# Nanobody design review: a phage tail completion protein

The target is the tail completion protein of an uncultured Caudovirales phage.

Target sequence: MTITNAVRAVFDNQLASTADIPEIAFQNVPYVHAPGTPFIKATLTPTSTRLATMGDTPKQRYQGLYRLLVCVPEAEGVGVGYDLVDTLLARFPASLDITYNGQSVTVEYSEVGASFLDSPYYCTPITVAWYTYHQ

Starting nanobody, numbered sequentially along the chain: QVQLQESGGGLVQPGGSLRLSCAASGSIFSRDLVGWYRQAPGKQREPVAISASESRLTYAEPVKGRFTISRDNAQNKVYLQMNSLKPEDTAVYYCWLYSRSRSSSSWGQGTQVTVSS

Co-folded model of the target and the binder:
Amino acid sequence: MTITNAVRAVFDNQLASTADIPEIAFQNVPYVHAPGTPFIKATLTPTSTRLATMGDTPKQRYQGLYRLLVCVPEAEGVGVGYDLVDTLLARFPASLDITYNGQSVTVEYSEVGASFLDSPYYCTPITVAWYTYHQ
Amino acid sequence: QVQLQESGGGLVQPGGSLRLSCAASGSIFSRDLVGWYRQAPGKQREPVAISASESRLTYAEPVKGRFTISRDNAQNKVYLQMNSLKPEDTAVYYCWLYSRSRSSSSWGQGTQVTVSS
């Protein structure tokens, strides 16, 4: 079992189960969004693996980022994007433990980056830092 | 780091009401997110009610129309009014604060709500 694929499934399931969000462009899935509609791009990026010792039992600490890009048509104004960002921040709060299909992951923190124009969209990035332990 | 302390949980019969309170050790700014989450036995913690500002409130579908979140930023308090309680509302309820200036979350230790006859 690949831990990266298991962790991606945890986050993708958590995101997909969120109420009232637009279409999601999942990593490594061909996606062509309908023009003029909001969408979220989701990408998992493992950053490191390190040994962690918890008492006498060594474990591998895997960590990385789940990056969300919230894109809203510029004609709709920035308020729609802010509502989506707030929904996602509440979906991935720091210290949340998420389990899916036997894989557990902990959210370390969630950060909102500066919005930018990528016409015809206003896009706002969210970075969800995560970690998990594996033996 | 802002510390949060919940109070107001307890045992109540179906159809009853409870009001949960959350005291913050520091300032709650109007742009901060505040909310209530709950965790039932054997389930994962889930959002119940989120206040993104004093006027932007979001509720989980099972509690819409029954629960009301409110915030008093001047007193550093967050509240959850829970009406028409049902057995499925039984859970530990947690207060949550996301500080935009620090990009960080704070959680309370939780308060038990039990709804049974």
């Amino acid at each position: 079992m690949t831990i990266t694929n298991a962790v991606r499934a945890v986050f993708d399931n958590q995101l997909a189960s969120t109420a009232d969000i637009p279409e999601i462009a999942f990593q490594n899935v061909p996606y062509v969004h309908a023009p003029g509609t909001p969408f979220i791009k989701a990408t998992l990026t493992p950053t490191s693996t390190r040994l962690a010792t918890m008492g006498d039992t060594p474990k591998q600490r895997y960590q990385g980022l789940y990056r969300l890009l919230v894109c809203v048509p510029e004609a709709e104004g920035v308020g729609v994007g802010y509502d989506l960002v707030d929904t996602l921040l509440a979906r991935f709060p720091a210290s949340l433990d998420i389990t899916y299909n036997g894989q557990s992951v902990t959210v370390e923190y969630s950060e909102v980056g500066a919005s930018f124009l990528d016409s015809p969209y206003y896009c706002t990035p969210i970075t969800v830092a995560w970690y998990t332990y594996h033996q | 780091q802002v510390q949060l302390q919940e109070s107001g949980g307890g045992l109540v019969q179906p159809g009853g009401s409870l009001r949960l309170s959350c005291a913050a050790s520091g300032s709650i700014f109007s742009r901060d997110l505040v909310g209530w989450y709950r965790q039932a036995p054997g389930k994962q913690r889930e959002p119940v009610a989120i206040s993104a500002s004093e006027s932007r409130l979001t509720y989980a579908e099972p509690v819409k129309g029954r629960f009301t979140i409110s915030r008093d930023n001047a007193q550093n308090k967050v509240y959850l009014q829970m009406n028409s309680l049902k057995p499925e509302d039984t859970a530990v309820y947690y207060c949550w604060l996301y500080s935009r200036s620090r990009s960080s979350s704070s959680w309370g230790q939780g308060t038990q709500v039990t709804v049974s006859s």

All structures and changes in binding described here are computed predictions, not measurements.

## 1. Tyr98→Phe

Predicted binding for the Tyr98→Phe candidate is weaker than for the template, the best design so far and here the starting nanobody. In the binder's CDR3, Tyr98 rests against target Leu89 and hydrogen-bonds to the backbone of target Ser110. Phenylalanine keeps the ring but lacks the hydroxyl, which suggests that this polar group matters. The candidate's position on the target is uncertain, so its contacts are unknown.

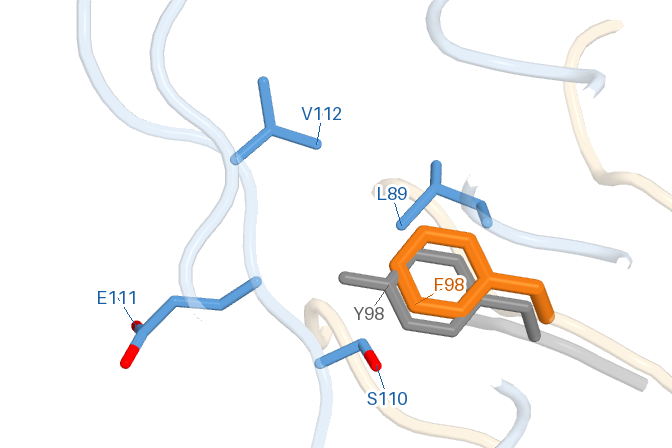
Binder Tyr98→Phe near target Leu89, Ser110, Glu111 and Val112, with the old side chain gray, the new one orange and target residues blue. Here and below, any dashes link polar atoms that lie close in one sampled model; a bond that most other predictions lack is treated as absent in the text.

## 2. Arg100→Leu

If CDR3 residue Arg100 becomes leucine, modelled binding drops sharply. The arginine forms a salt bridge with Asp86 on a target helix. Leucine cannot pair with a carboxylate, and the lost charge is a likely reason that no reliable complex emerges.

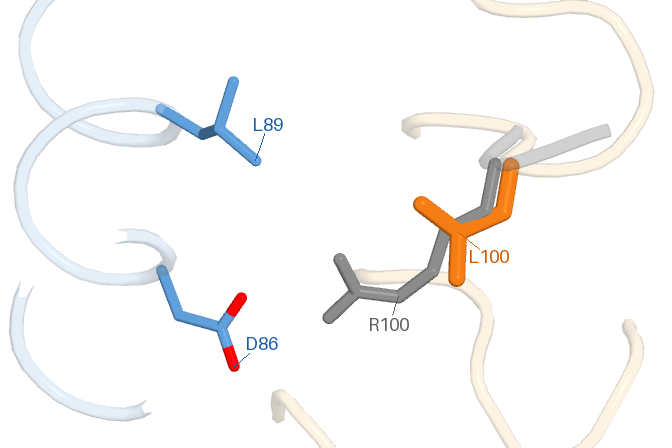
Binder Arg100→Leu, overlaid on the template's pose, with target Asp86 and Leu89.

## 3. Ser103→Ala

Ser103→Ala is flagged for a large predicted loss of affinity. This CDR3 serine only grazes target Ser110 and Glu111, yet the alanine version cannot be placed with confidence. Such light contact does not explain the size of the loss, though the hydroxyl may support the loop's shape or suit its polar surroundings.

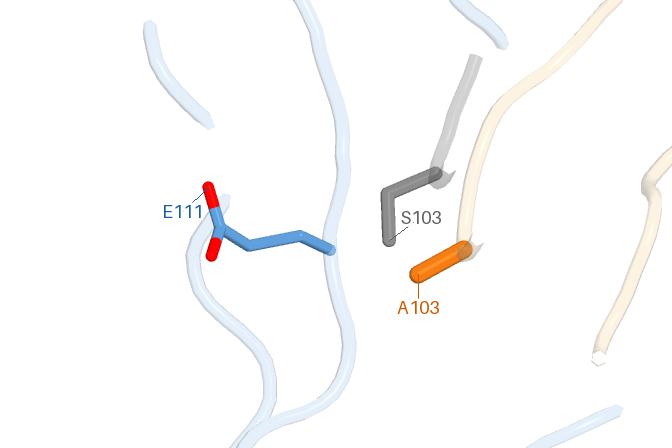
Binder Ser103→Ala beside target Glu111.

## 4. Leu33→Lys

With Leu33→Lys in place, computed binding falls. Leu33, in CDR1, lies against Asp86 and Leu89 of the target helix. A lysine might in principle pair with the aspartate, but it also brings a charge next to the nonpolar Leu89 and gives up leucine's branched shape. Either could be the cost, since the binding geometry is unresolved.

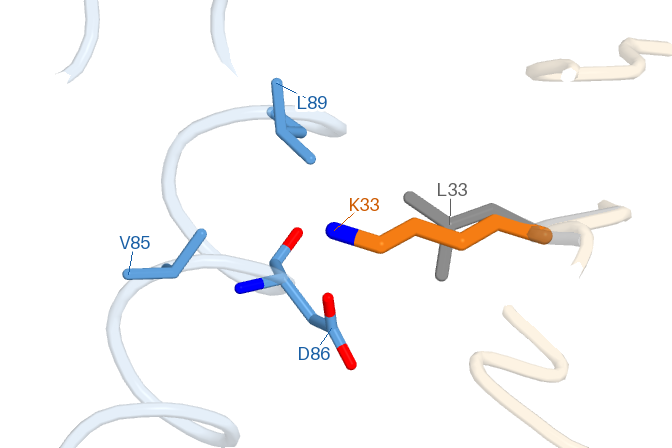
Binder Leu33→Lys, superimposed on the template's pose, with target Val85, Asp86 and Leu89.

## 5. Tyr98→Trp

The Tyr98→Trp candidate shows greatly reduced binding in the prediction. Tryptophan is aromatic and can donate a hydrogen bond, but it is wider than tyrosine and its donor sits elsewhere. It probably cannot both lie on target Leu89 and reach the Ser110 backbone, although no dependable pose is available to check this.

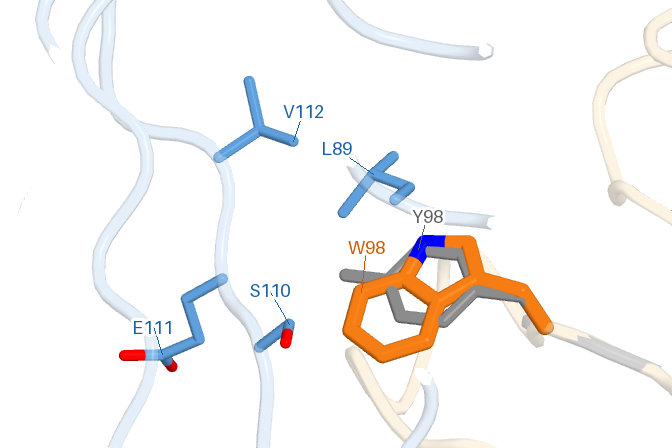
Binder Tyr98→Trp, placed on the template's pose, with target Leu89, Ser110, Glu111 and Val112.

## 6. Trp96→Ser

After Trp96→Ser, the binder is expected to have much lower affinity than the template. Trp96 sits at the base of CDR3 and covers target Ala90 and Pro93, where the helix gives way to a loop. A broad ring suits these small nonpolar residues, and serine would presumably leave them uncovered. The candidate has no well-defined docking position.

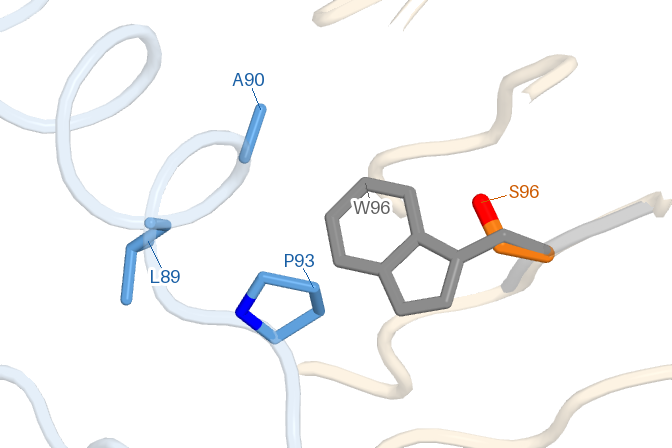
Binder Trp96→Ser, overlaid on the template's pose, with target Leu89, Ala90 and Pro93.

## 7. Arg56→Ile

Predicted binding for Arg56→Ile is far below the template's. Arg56, in CDR2, lies against Asp83 on the target helix and forms a salt bridge with it. Isoleucine is short and uncharged, so it probably loses both the reach and the attraction. Where this candidate would sit is unclear.

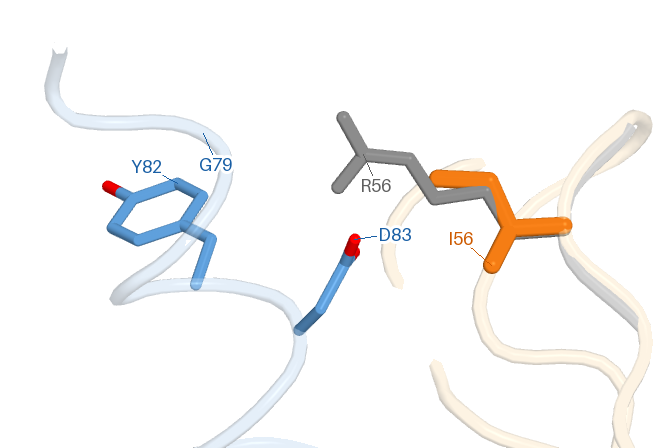
Binder Arg56→Ile, set in the template's pose, with target Gly79, Tyr82 and Asp83.

## 8. Arg56→Tyr

Making Arg56→Tyr sends computed binding steeply down. Tyrosine is longer than isoleucine and has a hydroxyl that could hydrogen-bond to target Asp83, yet the modelled complex is again unreliable. Bulk and a neutral donor appear to be poor replacements for the salt bridge.

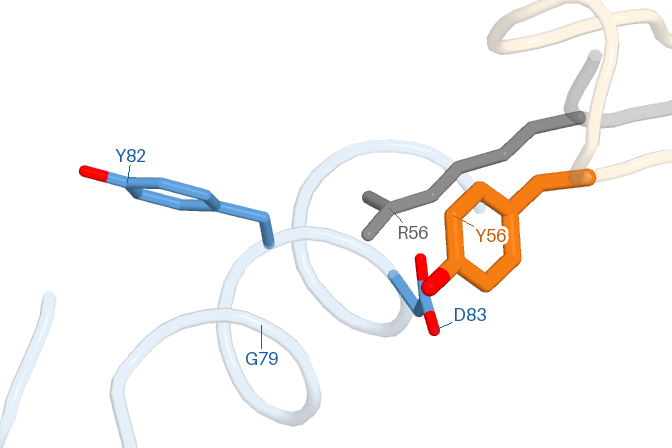
Binder Arg56→Tyr near target Gly79, Tyr82 and Asp83.

## 9. Arg56→Asp

The flag on Arg56→Asp is a large expected drop in affinity. The substitution reverses the charge facing target Asp83, with Asp86 close by on the same helix, so repulsion is plausible. No trustworthy pose results. All three replacements remove the positive charge, which is the simplest explanation for their shared outcome.

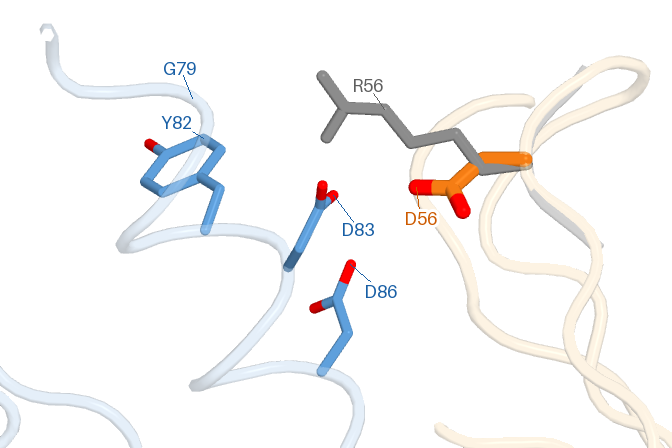
Binder Arg56→Asp, superimposed on the template's pose, with target Gly79, Tyr82, Asp83 and Asp86.

## 10. Arg100→Lys

With Arg100→Lys in place, predicted binding rises markedly. Lysine keeps the salt bridge to target Asp86, which together with the leucine result suggests that this position needs a positive charge. The contacts do not explain the advantage over arginine, though the smaller charged tip may fit more easily. Lys100 is carried forward in the new template.

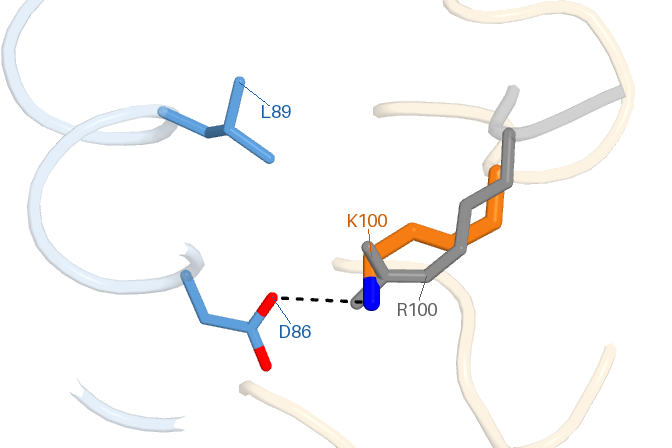
Binder Arg100→Lys with target Asp86 and Leu89.

## 11. Tyr98→Ser

The Tyr98→Ser candidate shows much weaker modelled binding than the Lys100 template. Serine has a hydroxyl, but holds it close to the main chain, probably out of reach of target Ser110. It also has no ring to lay against Leu89. The candidate's placement is uncertain, but a hydroxyl alone does not seem to suffice.

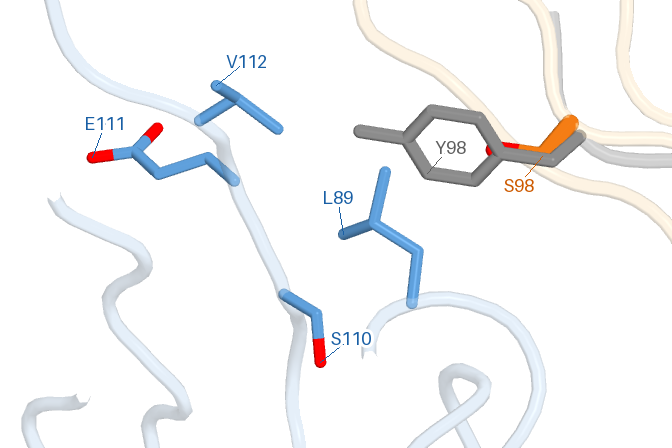
Binder Tyr98→Ser near target Leu89, Ser110, Glu111 and Val112.

## 12. Tyr98→Pro

After Tyr98→Pro, the binder is predicted to lose a great deal of affinity. Proline offers neither the aromatic face for target Leu89 nor a donor for the Ser110 backbone, and it may distort the start of CDR3. No convincing complex is found. Across the four replacements, the likely requirement is tyrosine's combination of a ring and a hydroxyl at its far end.

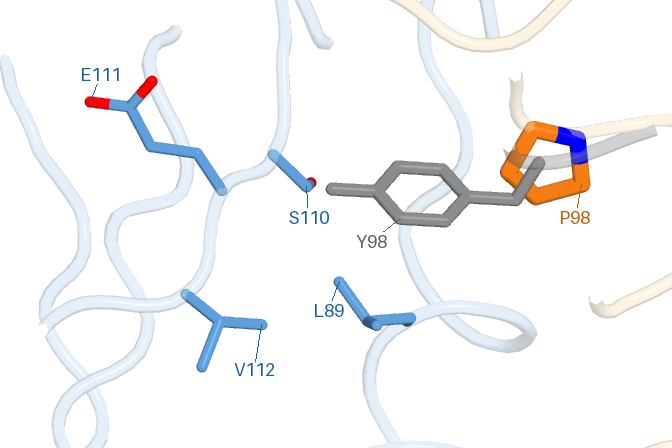
Binder Tyr98→Pro, overlaid on the template's pose, with target Leu89, Ser110, Glu111 and Val112.

## 13. Ser105→Phe

Computed binding for Ser105→Phe is far weaker than for the template. Ser105, in CDR3, makes only slight contact with Pro93 and Ala94 in the target loop. Light contact need not mean spare room, and a phenyl ring may crowd that loop or the binder's own neighbouring residues. This remains a guess, because the variant's pose is not established.

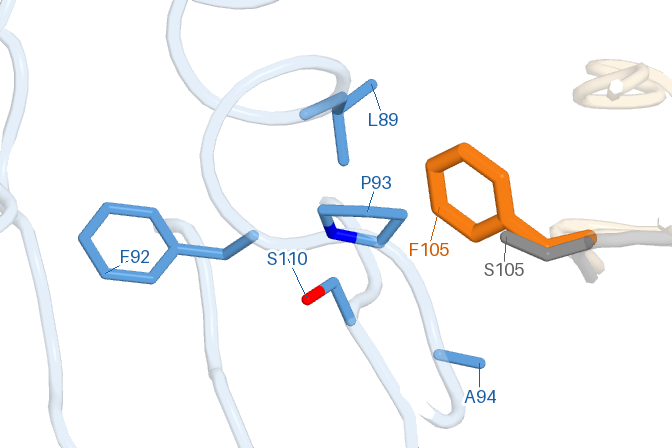
Binder Ser105→Phe, placed on the template's pose, with target Leu89, Phe92, Pro93, Ala94 and Ser110.

## 14. Leu33→Ile

If Leu33 becomes isoleucine, predicted binding goes down substantially. Isoleucine still touches target Asp86 and Leu89, so the contact partners do not account for the loss. Moving the branch closer to the backbone may worsen the fit against the helix. Together with the lysine result, this suggests that leucine's shape matters as well as its nonpolar character.

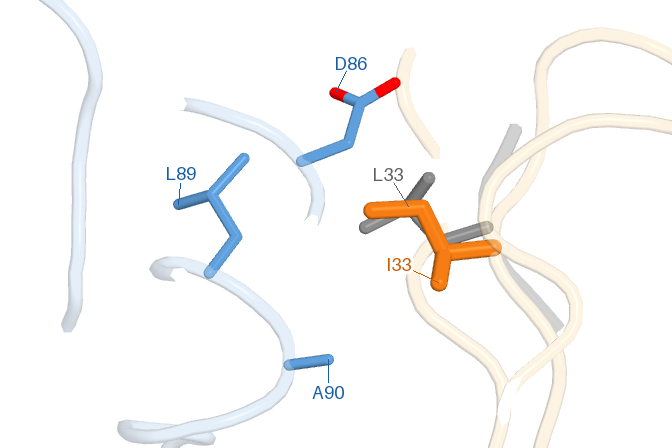
Binder Leu33→Ile with target Asp86, Leu89 and Ala90.

## 15. Ser103→Gln

Ser103→Gln is flagged for a predicted gain in affinity. Where serine only brushes target Ser110 and Glu111, glutamine lies against Glu111 and Val112 and hydrogen-bonds to the Val112 backbone. Its length and polar amide suit an exposed strand with backbone groups available for pairing, which probably explains the gain. Gln103 joins Lys100 in the template.

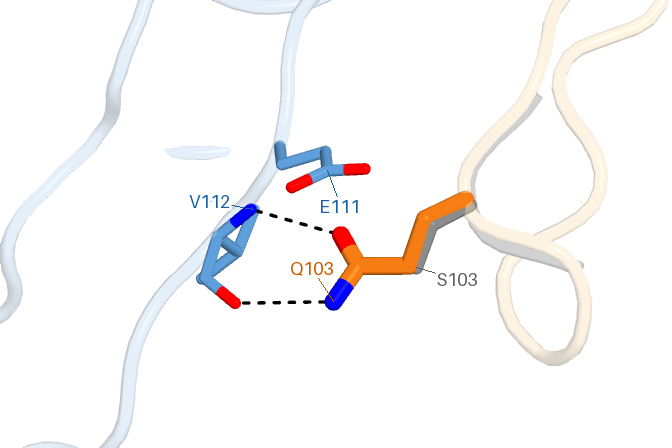
Binder Ser103→Gln with target Glu111 and Val112.

## 16. Gln103→Gly

With Gln103→Gly in place, modelled binding falls a long way. The contacts with target Glu111 and Val112 disappear, including the hydrogen bond, and only a faint touch on Ser110 remains. That loss supports a direct role for the glutamine side chain, and glycine may also loosen CDR3.

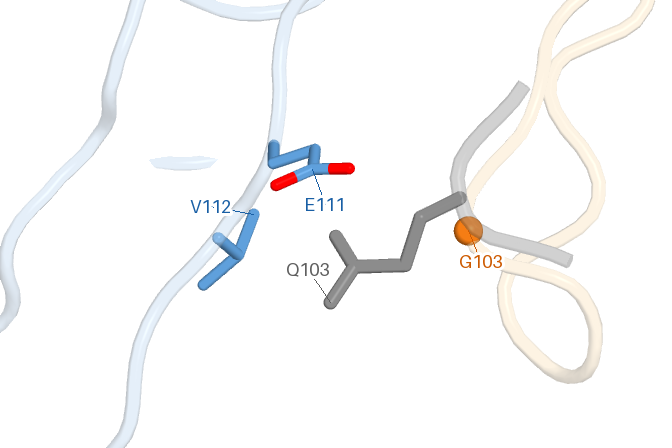
Binder Gln103→Gly with target Glu111 and Val112.

## 17. Ile50→Val

The Ile50→Val candidate shows essentially unchanged binding in the prediction. At this CDR2 position, both side chains rest on Ala90 of the target helix. Valine is one carbon smaller and apparently supplies enough nonpolar surface. With no clear advantage from the substitution, the template keeps Ile50.

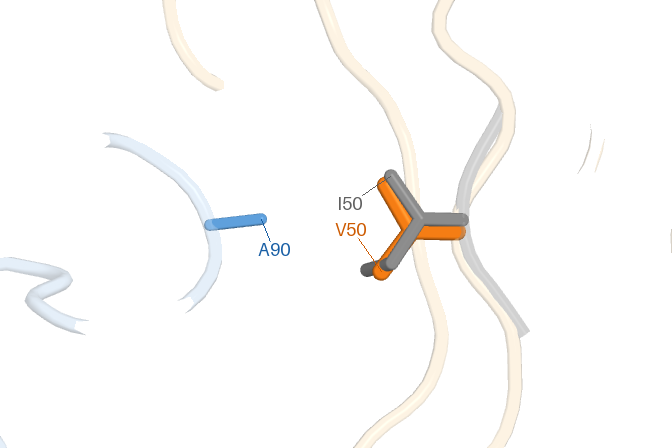
Binder Ile50→Val beside target Ala90.

## 18. Gln103→Leu

After Gln103→Leu, the binder is expected to bind far more weakly than the template. Leucine has bulk to offer target Glu111 and Val112, but its side chain cannot hydrogen-bond to the strand, and the candidate's docking is uncertain. Alanine, glycine and leucine all fare poorly here, which suggests a need for polarity, with glutamine adding reach that serine lacks.

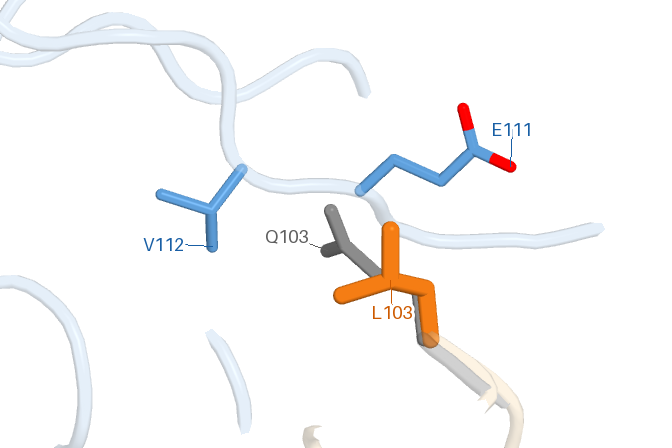
Binder Gln103→Leu, superimposed on the template's pose, with target Glu111 and Val112.

## The resulting design

The best design overall is Arg100→Lys/Ser103→Gln, with a confidently modelled interface and much stronger predicted binding than the starting nanobody.

Final sequence: QVQLQESGGGLVQPGGSLRLSCAASGSIFSRDLVGWYRQAPGKQREPVAISASESRLTYAEPVKGRFTISRDNAQNKVYLQMNSLKPEDTAVYYCWLYSKSRQSSSWGQGTQVTVSS

Some unchanged binder residues also gain contacts in this model. Ala52 touches target Asp86, Arg56 adds a hydrogen bond to the Asp83 backbone, and Ser105 hydrogen-bonds to the Ala94 backbone. These cannot be assigned to either substitution alone.

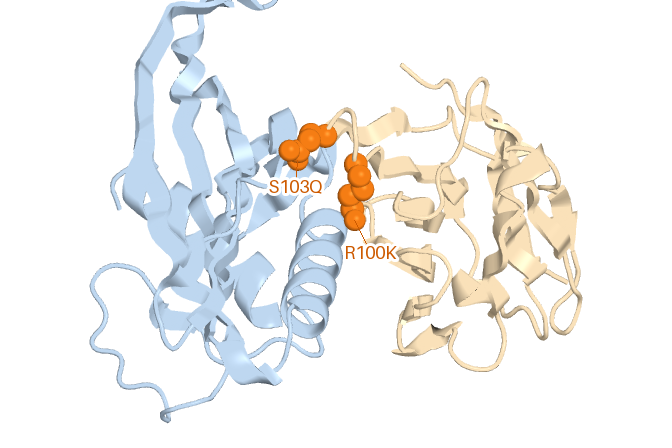
The whole final complex, with the target pale blue, the binder pale orange and the side chains of binder Lys100 and Gln103 as orange spheres.

## What this target wants from a binder

The predictions favor positive charges facing the two aspartates of the target helix: binder Arg56 at Asp83, and lysine in preference to arginine at binder position 100, facing Asp86. The neighbouring nonpolar surface is best served by closely fitted side chains, with binder Leu33 against target Leu89, Trp96 over Ala90 and Pro93, and isoleucine or valine at position 50 against Ala90.

They also favor polar groups that reach the target's backbone. Binder Tyr98 bonds to Ser110 while covering Leu89, Gln103 bonds to Val112, and the small Ser105 fits beside Ala94. In the binder's framework, Tyr37, Gln44 and Trp107 bond to the backbone of target Ala90, Thr99 and Ala94 respectively, though their importance is untested.

On these predictions, avoid removing the positive charge at binder position 56 or 100, replacing Tyr98, shrinking Trp96 to a small residue, putting a bulky ring at 105 or stripping the polarity from 103. Even a conservative change needs checking, since isoleucine in place of Leu33 keeps the same partners and still carries a large predicted cost.